Tuning a minibinder against a YdhG-like protein

The target is a YdhG-like domain-containing protein from Bacillota: MTIEKPKTFQEYIERQDETKKEYLYQMEALLKEVLPDAKEKISWGMPTFYMEKNIIHFAAFKTHIGIYPGAKAIDVFKEDLQEYSTSKGAIRIPYQDPLPKKLIQMIALWCYTNRKKEK

The starting design is a helical minibinder of 75 residues: SREEERRRQLEWLRVFLQDFVKHSLIAGKSVGQIVSALEILRSWVLEEVRGEPESMIRNVRRLFRETIRDVRALQ

Here is the predicted structure of the unmutated complex.
């Protein structure tokens, strides 16, 4: 882990093992597709989609991607998330599994739509 | 409100740090490696919150201090 914080999604992703880069770019792309007006930024060392508030984060781990949509989103989508490892605020998808595009996009859109209601 | 957003940001950081530690241990990282990574992450987060109220900065420092203490206690 380098001392210098990554400044962009590309810088963050390009620091990861070569085998993970395409998977992480796919994650960025599917989120960008559903959140075209959100800003991409690095927050707390993590790729983050932002519009007025943080909407959703993701991070690369050795064997899985971590997705951080907030605890309420995970509760709302509990049934759809049954086959994945979750905690109160995190979703974990192994790199060996294809990204569940529709599910991630539904969660991200929900987070965006409800970002002001989560007060 | 801005204060409510700060609380949400701290909660997301807490969740991420718990996840980071758990999966670093599963991956076979040593306590020393995990602490070193946490210290780097702390520096990044503290730089990001530099303009925030002192209470936010204290909460970030406390969260990292408690996380590092818990990791060291695994030895």
């Amino acid at each position: 882990m380098t001392i210098e914080k990554p400044k962009t999604f590309q810088e963050y992703i390009e620091r990861q093992d070569e085998t993970k880069k395409e998977y992480l770019y796919q994650m960025e792309a599917l989120l960008k597709e559903v959140l075209p007006d959100a800003k991409e930024k690095i927050s707390w060392g993590m790729p983050t989609f932002y519009m007025e508030k943080n909407i959703i984060h993701f991070a690369a781990f050795k064997t899985h991607i971590g997705i951080y949509p907030g605890a309420k989103a995970i509760d709302v989508f509990k049934e759809d998330l049954q086959e994945y490892s979750t905690s109160k605020g995190a979703i974990r998808i192994p790199y060996q599994d294809p990204l569940p595009k529709k599910l991630i996009q539904m969660i991200a859109l929900w987070c965006y739509t409800n970002r002001k209601k989560e007060k | 409100s801005r204060e409510e957003e700060r609380r949400r940001q701290l909660e997301w950081l807490r969740v991420f740090l718990q996840d980071f530690v758990k999966h670093s241990l599963i991956a076979g990282k040593s306590v020393g490696q995990i602490v070193s990574a946490l210290e780097i992450l702390r520096s990044w987060v503290l730089e990001e919150v530099r303009g925030e109220p002192e209470s936010m900065i204290r909460n970030v420092r406390r969260l990292f201090r408690e996380t590092i203490r818990d990791v060291r206690a695994l030895q």

The binder's first helix lies across a hydrophobic patch formed by target W44, M46, A59, F61 and Y68, with the positively charged target residues K53 and R92 near either end. Its second helix meets the target's N-terminal tail and the stretch from S43 to G45. Both chains happen to have a W44, so it matters which one is meant.

Each trial mutates the best design so far, called the reference. All structures and effects on binding are computed rather than measured, with outcomes reflecting how a structure prediction model rates the interface.

Trial 1 changes V to A at position 45, and predicted binding is greatly improved. This second-helix residue rests against target W44 both before and after, so the contacts alone do not explain the gain. One possibility is that the smaller alanine, which also suits a helix better than valine, fits more comfortably against the ring. This design becomes the reference.

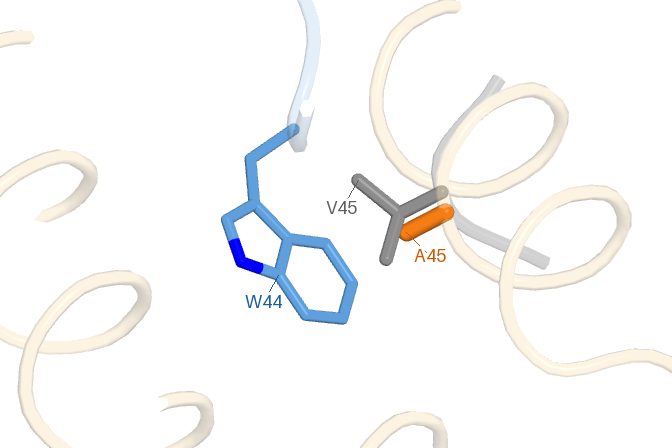
V to A at binder position 45 beside target W44, with the old side chain in gray, the new one in orange and the target in blue. Only one of the repeated predictions is pictured each time, with dashes for its possible hydrogen bonds; the text follows the consensus of the predictions, so the two can differ.

Trial 2 makes the mutation E to T at position 48, and the design ranks far lower. In the reference, this second-helix glutamate forms a salt bridge with target K5 and hydrogen bonds to target S43 and the backbone of target W44. The variant cannot be placed on the target reliably, so its contacts are unknown. Threonine probably lacks the reach and charge to do the same job, and E48 stays.

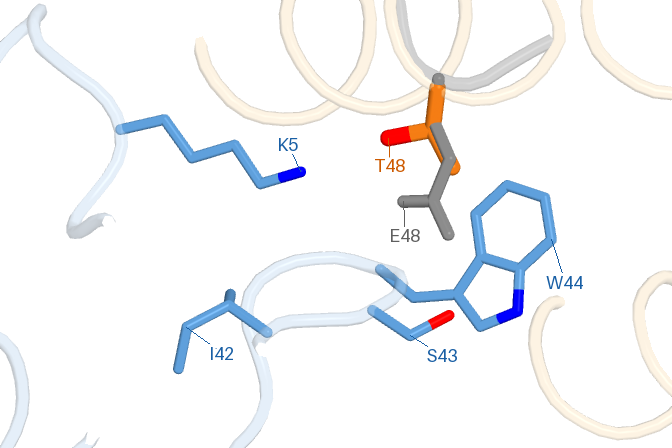
E to T at position 48, overlaid on the reference pose, with target K5, S43 and W44.

In trial 3, D to R at position 19 sharply reduces predicted binding. The aspartate, on the first helix, hydrogen bonds to target Y68 and pairs with target R92. No trustworthy pose emerges for the variant. A likely reason is that arginine brings a long, positive side chain up to a spot where the target already has one. The mutation is dropped.

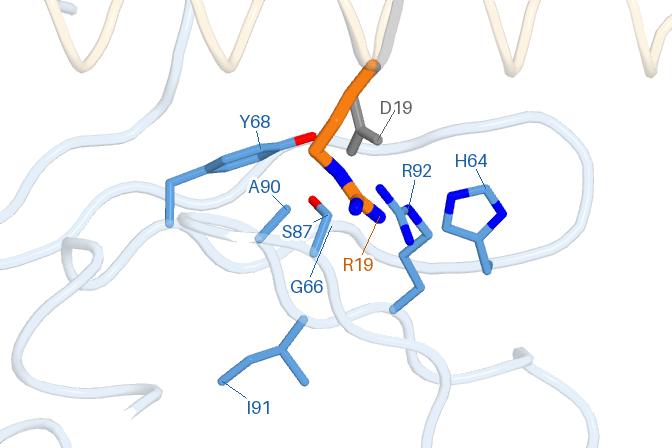
D to R at position 19, overlaid on the reference pose, with target H64, Y68, S87 and R92.

Trial 4 tests W to A at position 44, which ranks far lower. The binder's tryptophan projects from the second helix to touch target M1, I3, E4, K5, P6 and G45, and it hydrogen bonds to the backbone of target I3. With alanine, the binder's placement becomes uncertain. The broad ring seems to give the target's tail a surface to settle on, which a methyl group cannot supply.

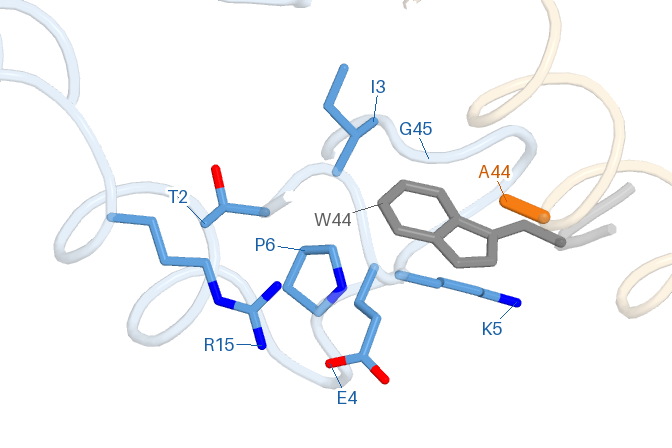
W to A at binder position 44, with target I3, E4, K5, P6 and G45.

Trial 5 changes W to V at position 44, and predicted binding is again greatly reduced, with no dependable pose. Valine offers more hydrophobic surface than alanine, but it has neither the flat ring nor the side-chain hydrogen bond donor. A small hydrophobic group is apparently not enough for the target's tail, and the reference keeps its tryptophan.

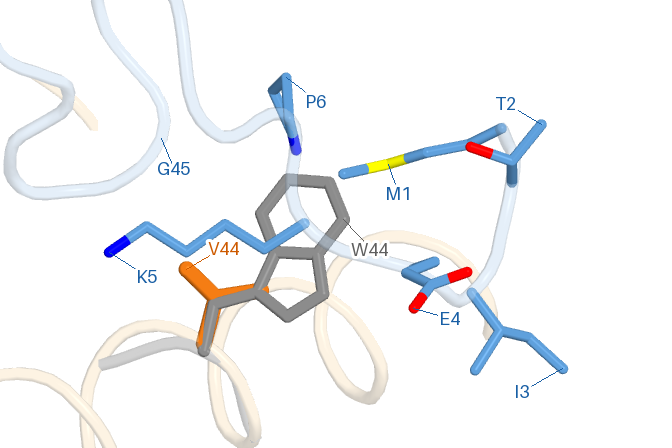
W to V at binder position 44, overlaid on the reference pose, with target M1 through P6 and G45.

Trial 6 combines W to E at position 12 with I to K at position 40. Predicted binding is essentially unchanged. On the first helix, binder W12 lies against target N54, H57 and G70, whereas the glutamate hydrogen bonds to N54 and H57. On the second, binder I40 contacts target M1 and I3, which the lysine only grazes. New polar bonds may offset lost packing, or both mutations may matter little. Neither is kept.

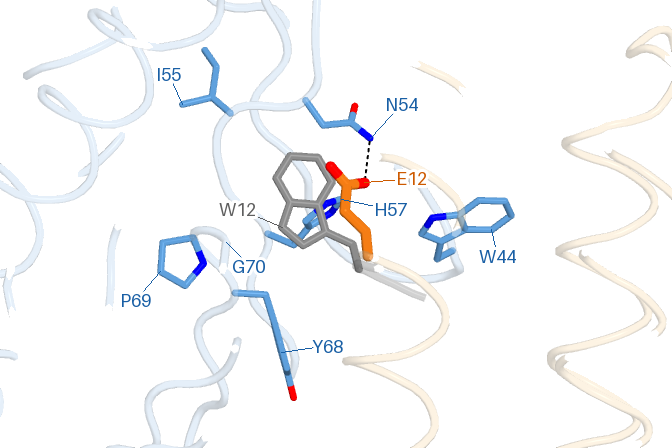
W to E at position 12, with target residues including N54, H57 and G70.

With H to D at position 23, trial 7 ranks higher. The first-helix histidine sits among target F61, H64 and R92 and hydrogen bonds to R92. Aspartate keeps those neighbors, forms a salt bridge with R92 and hydrogen bonds to target H64 and Y68. A negative charge plausibly suits this corner better, although the pose also shifts and binder E5 gains a salt bridge with target K53. The reference now carries A45 and D23.

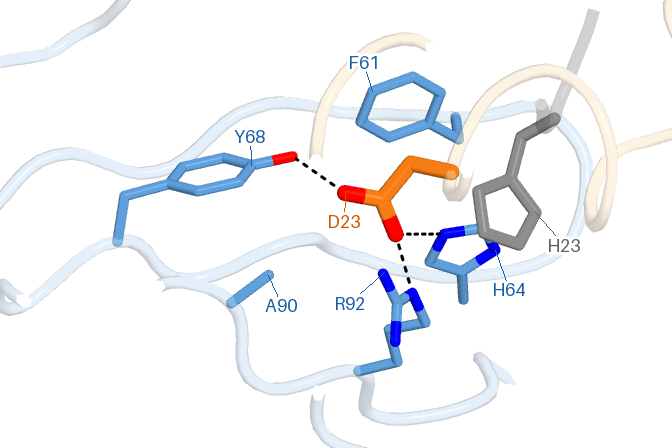
H to D at position 23, with target F61, H64, Y68 and R92.

Trial 8, E to R at position 4, leaves predicted binding about the same. The glutamate, near the start of the binder's first helix, has no consistent partner, and the arginine only brushes target E118. Opposite charges probably add little when they meet so loosely, and the mutation is not carried forward.

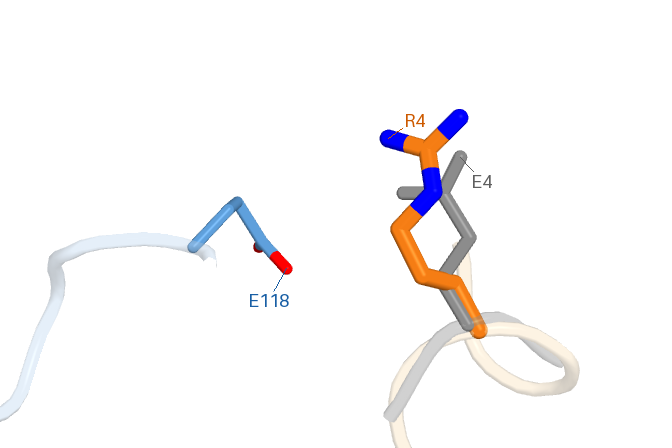
E to R at binder position 4, with target E118.

Trial 9 pairs R to E at position 8 with W to F at position 44, and the result ranks far lower. Binder R8, on the first helix, pairs with target E118 but sits near the like charge of target K53. The glutamate pairs with K53 instead. At position 44, phenylalanine still touches target I3, E4 and K5, but it loses P6, G45 and the hydrogen bond to the I3 backbone, and the pose moves. Trials 4 and 5 make the missing tryptophan the likelier cause, though this trial cannot separate the two. Both are discarded.

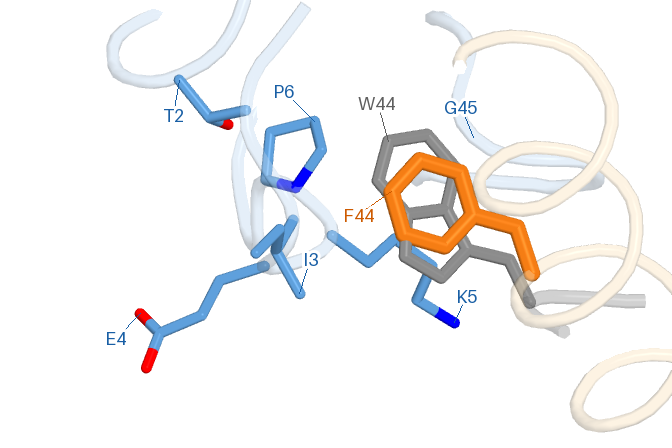
W to F at binder position 44, with target I3, E4, K5, P6 and G45.

Trial 10 introduces F to Y at position 16 and M to F at position 56. Predicted binding is reduced. Binder F16, midway along the first helix, rests on target M46 and Y68, and the tyrosine also reaches A59 and F61. On the third helix, the new phenylalanine meets target W44, where methionine has no lasting contact. These extra contacts do not explain the drop. The bulkier pair may nudge the binder into a poorer fit, since the pose shifts and binder E5 loses its salt bridge with target K53. The reference stands.

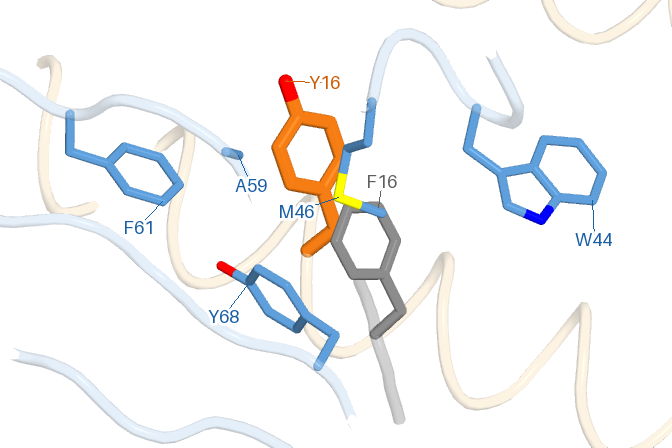
F to Y at position 16, with target W44, M46, A59, F61 and Y68.

In trial 11, R to W at position 14 and F to K at position 16 together reduce predicted binding by a wide margin. Binder R14 lies near target K88, and the tryptophan removes that pairing of like charges without finding a steady contact. Binder K16 still touches target M46 and hydrogen bonds to the backbone of target W44, but it loses Y68 as the pose changes. Putting a charge on the hydrophobic patch is a plausible cost, though it is not tested alone. Neither mutation is adopted.

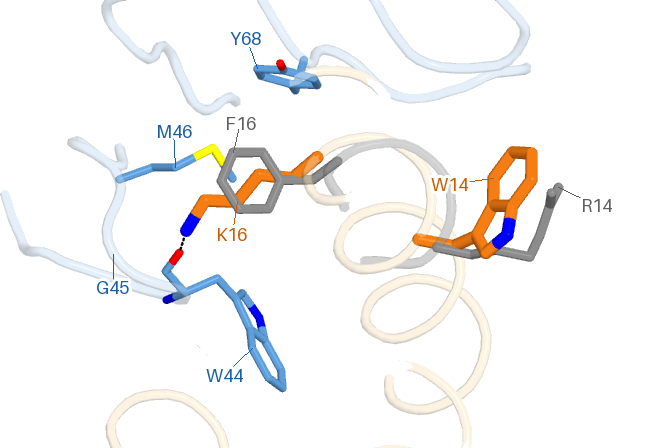
F to K at position 16 and R to W at position 14, with the reference binder overlaid on the new pose beside target W44, G45, M46 and Y68.

Trial 12 changes Q to D at position 9 and ranks far lower. This first-helix glutamine has no stable contact in the reference, while aspartate touches target W44 and hydrogen bonds to target N54. The local contacts therefore do not account for the result. The cost may lie in the accompanying shift, which separates binder W12 from target W44 and breaks a hydrogen bond from binder D19 to target S87. Q9 stays.

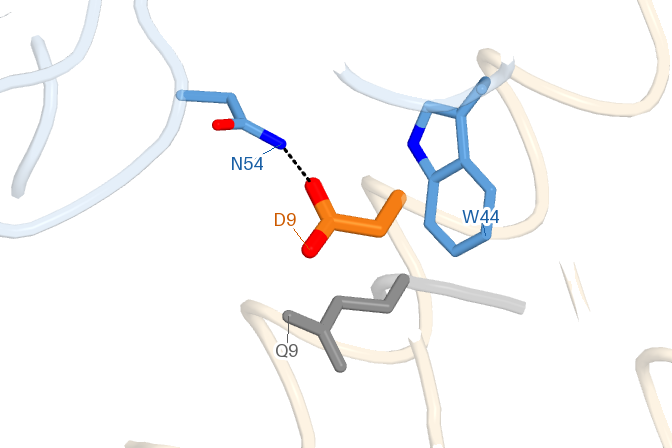
Q to D at position 9, with target W44 and N54.

Trial 13 makes the mutation F to L at position 20, and predicted binding is reduced. Both side chains reach from the first helix to target F61, so no lost partner explains the difference. Leucine's shape may simply match that ring less well, and it is not kept.

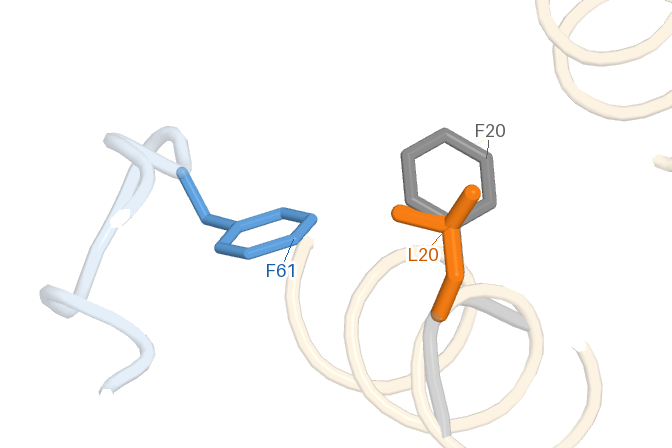
F to L at position 20, with target F61.

Trial 14, F to M at position 20, ranks far lower. Methionine makes only glancing contact with target F61, and the binder shifts, losing the salt bridge between its E5 and target K53. The flexible side chain may seat this part of the helix poorly. The reference is still the design from trial 7.

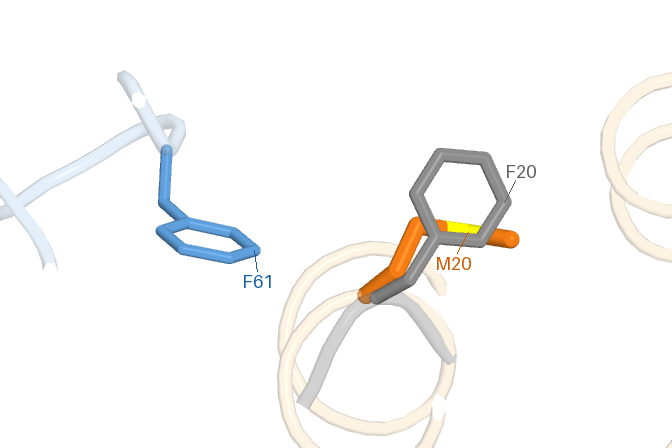
F to M at position 20, with the reference binder overlaid on the new pose beside target F61.

Trial 15 combines W to T at position 12 with F to V at position 20, and predicted binding is improved. The smaller residues keep the same partners, T12 against target W44 and H57, and V20 against target F61. The pose adjusts so that binder E5 trades its salt bridge with target K53 for a hydrogen bond to the backbone of target N54, while binder R8 moves from K53 toward target R115. Two compact, branched side chains may let the helix settle in a way that leucine or methionine at position 20 alone does not, but neither mutation can be credited separately. Both join the reference.

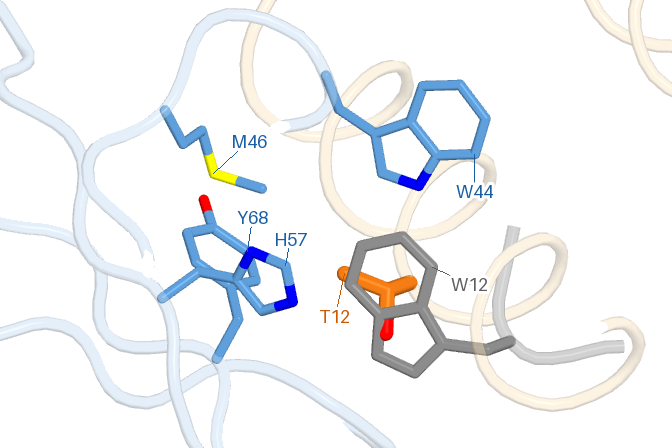
W to T at position 12, with target W44, M46, H57 and Y68.

Trial 16 tests D to A at position 19 with A to M at position 27, leaving predicted binding roughly unchanged. Binder A19 still touches target F61 but gives up the hydrogen bond to Y68 and the salt bridge with R92. Farther along the first helix, M27 lies against target K62, which alanine hardly reaches. That gain may balance the loss, or the aspartate's bonds may be dispensable here, which would suggest that trial 3 mostly reflects the arrival of arginine. The pair is not retained.

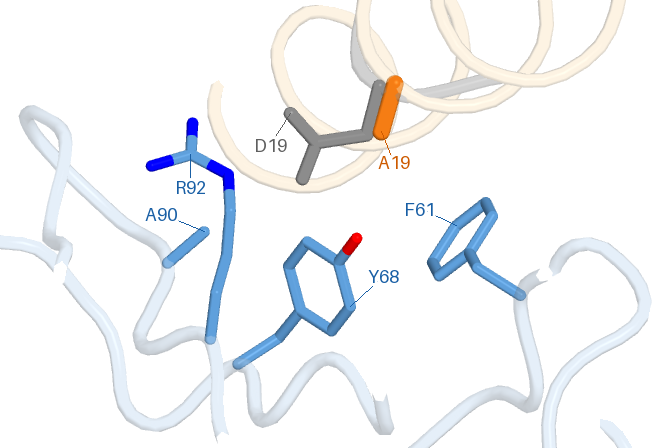
D to A at position 19, with target F61, Y68, A90 and R92.

The best design overall comes from trial 15, and it ranks far higher than the start, with a confidently predicted interface. It carries W to T at position 12, F to V at position 20, H to D at position 23 and V to A at position 45.

Its sequence is: SREEERRRQLETLRVFLQDVVKDSLIAGKSVGQIVSALEILRSWALEEVRGEPESMIRNVRRLFRETIRDVRALQ

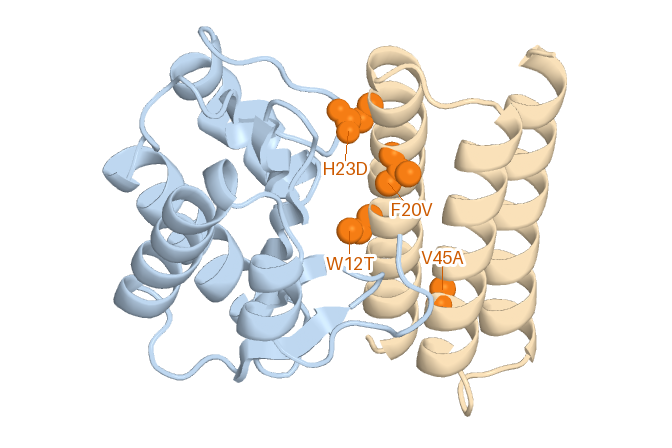
The whole final complex, with the target in pale blue, the binder in pale orange and side chains that differ from the start as orange spheres.

Against this target, the predictions favor a second helix with tryptophan at position 44 to hold the target's tail, alanine at 45 against target W44, and glutamate at 48 to hydrogen bond with target S43 and the neighboring backbone. On the first helix, they favor keeping phenylalanine at 16 over the hydrophobic patch, flanked by threonine at 12 and valine at 20 as a pair. They also prefer aspartate to histidine at 23, although its polar partners depend on the pose: in the final design it bonds to the backbone of target K62, while binder D19 pairs with target R92.

The predictions argue against shrinking binder W44, and against threonine at 48, arginine at 19, aspartate at 9, or leucine or methionine alone at 20. Lysine and tyrosine at 16 also look unfavorable, though each is tested only alongside another mutation. Added contacts are a poor guide by themselves, since the highest-ranked design keeps its main anchors and uses smaller side chains beside them.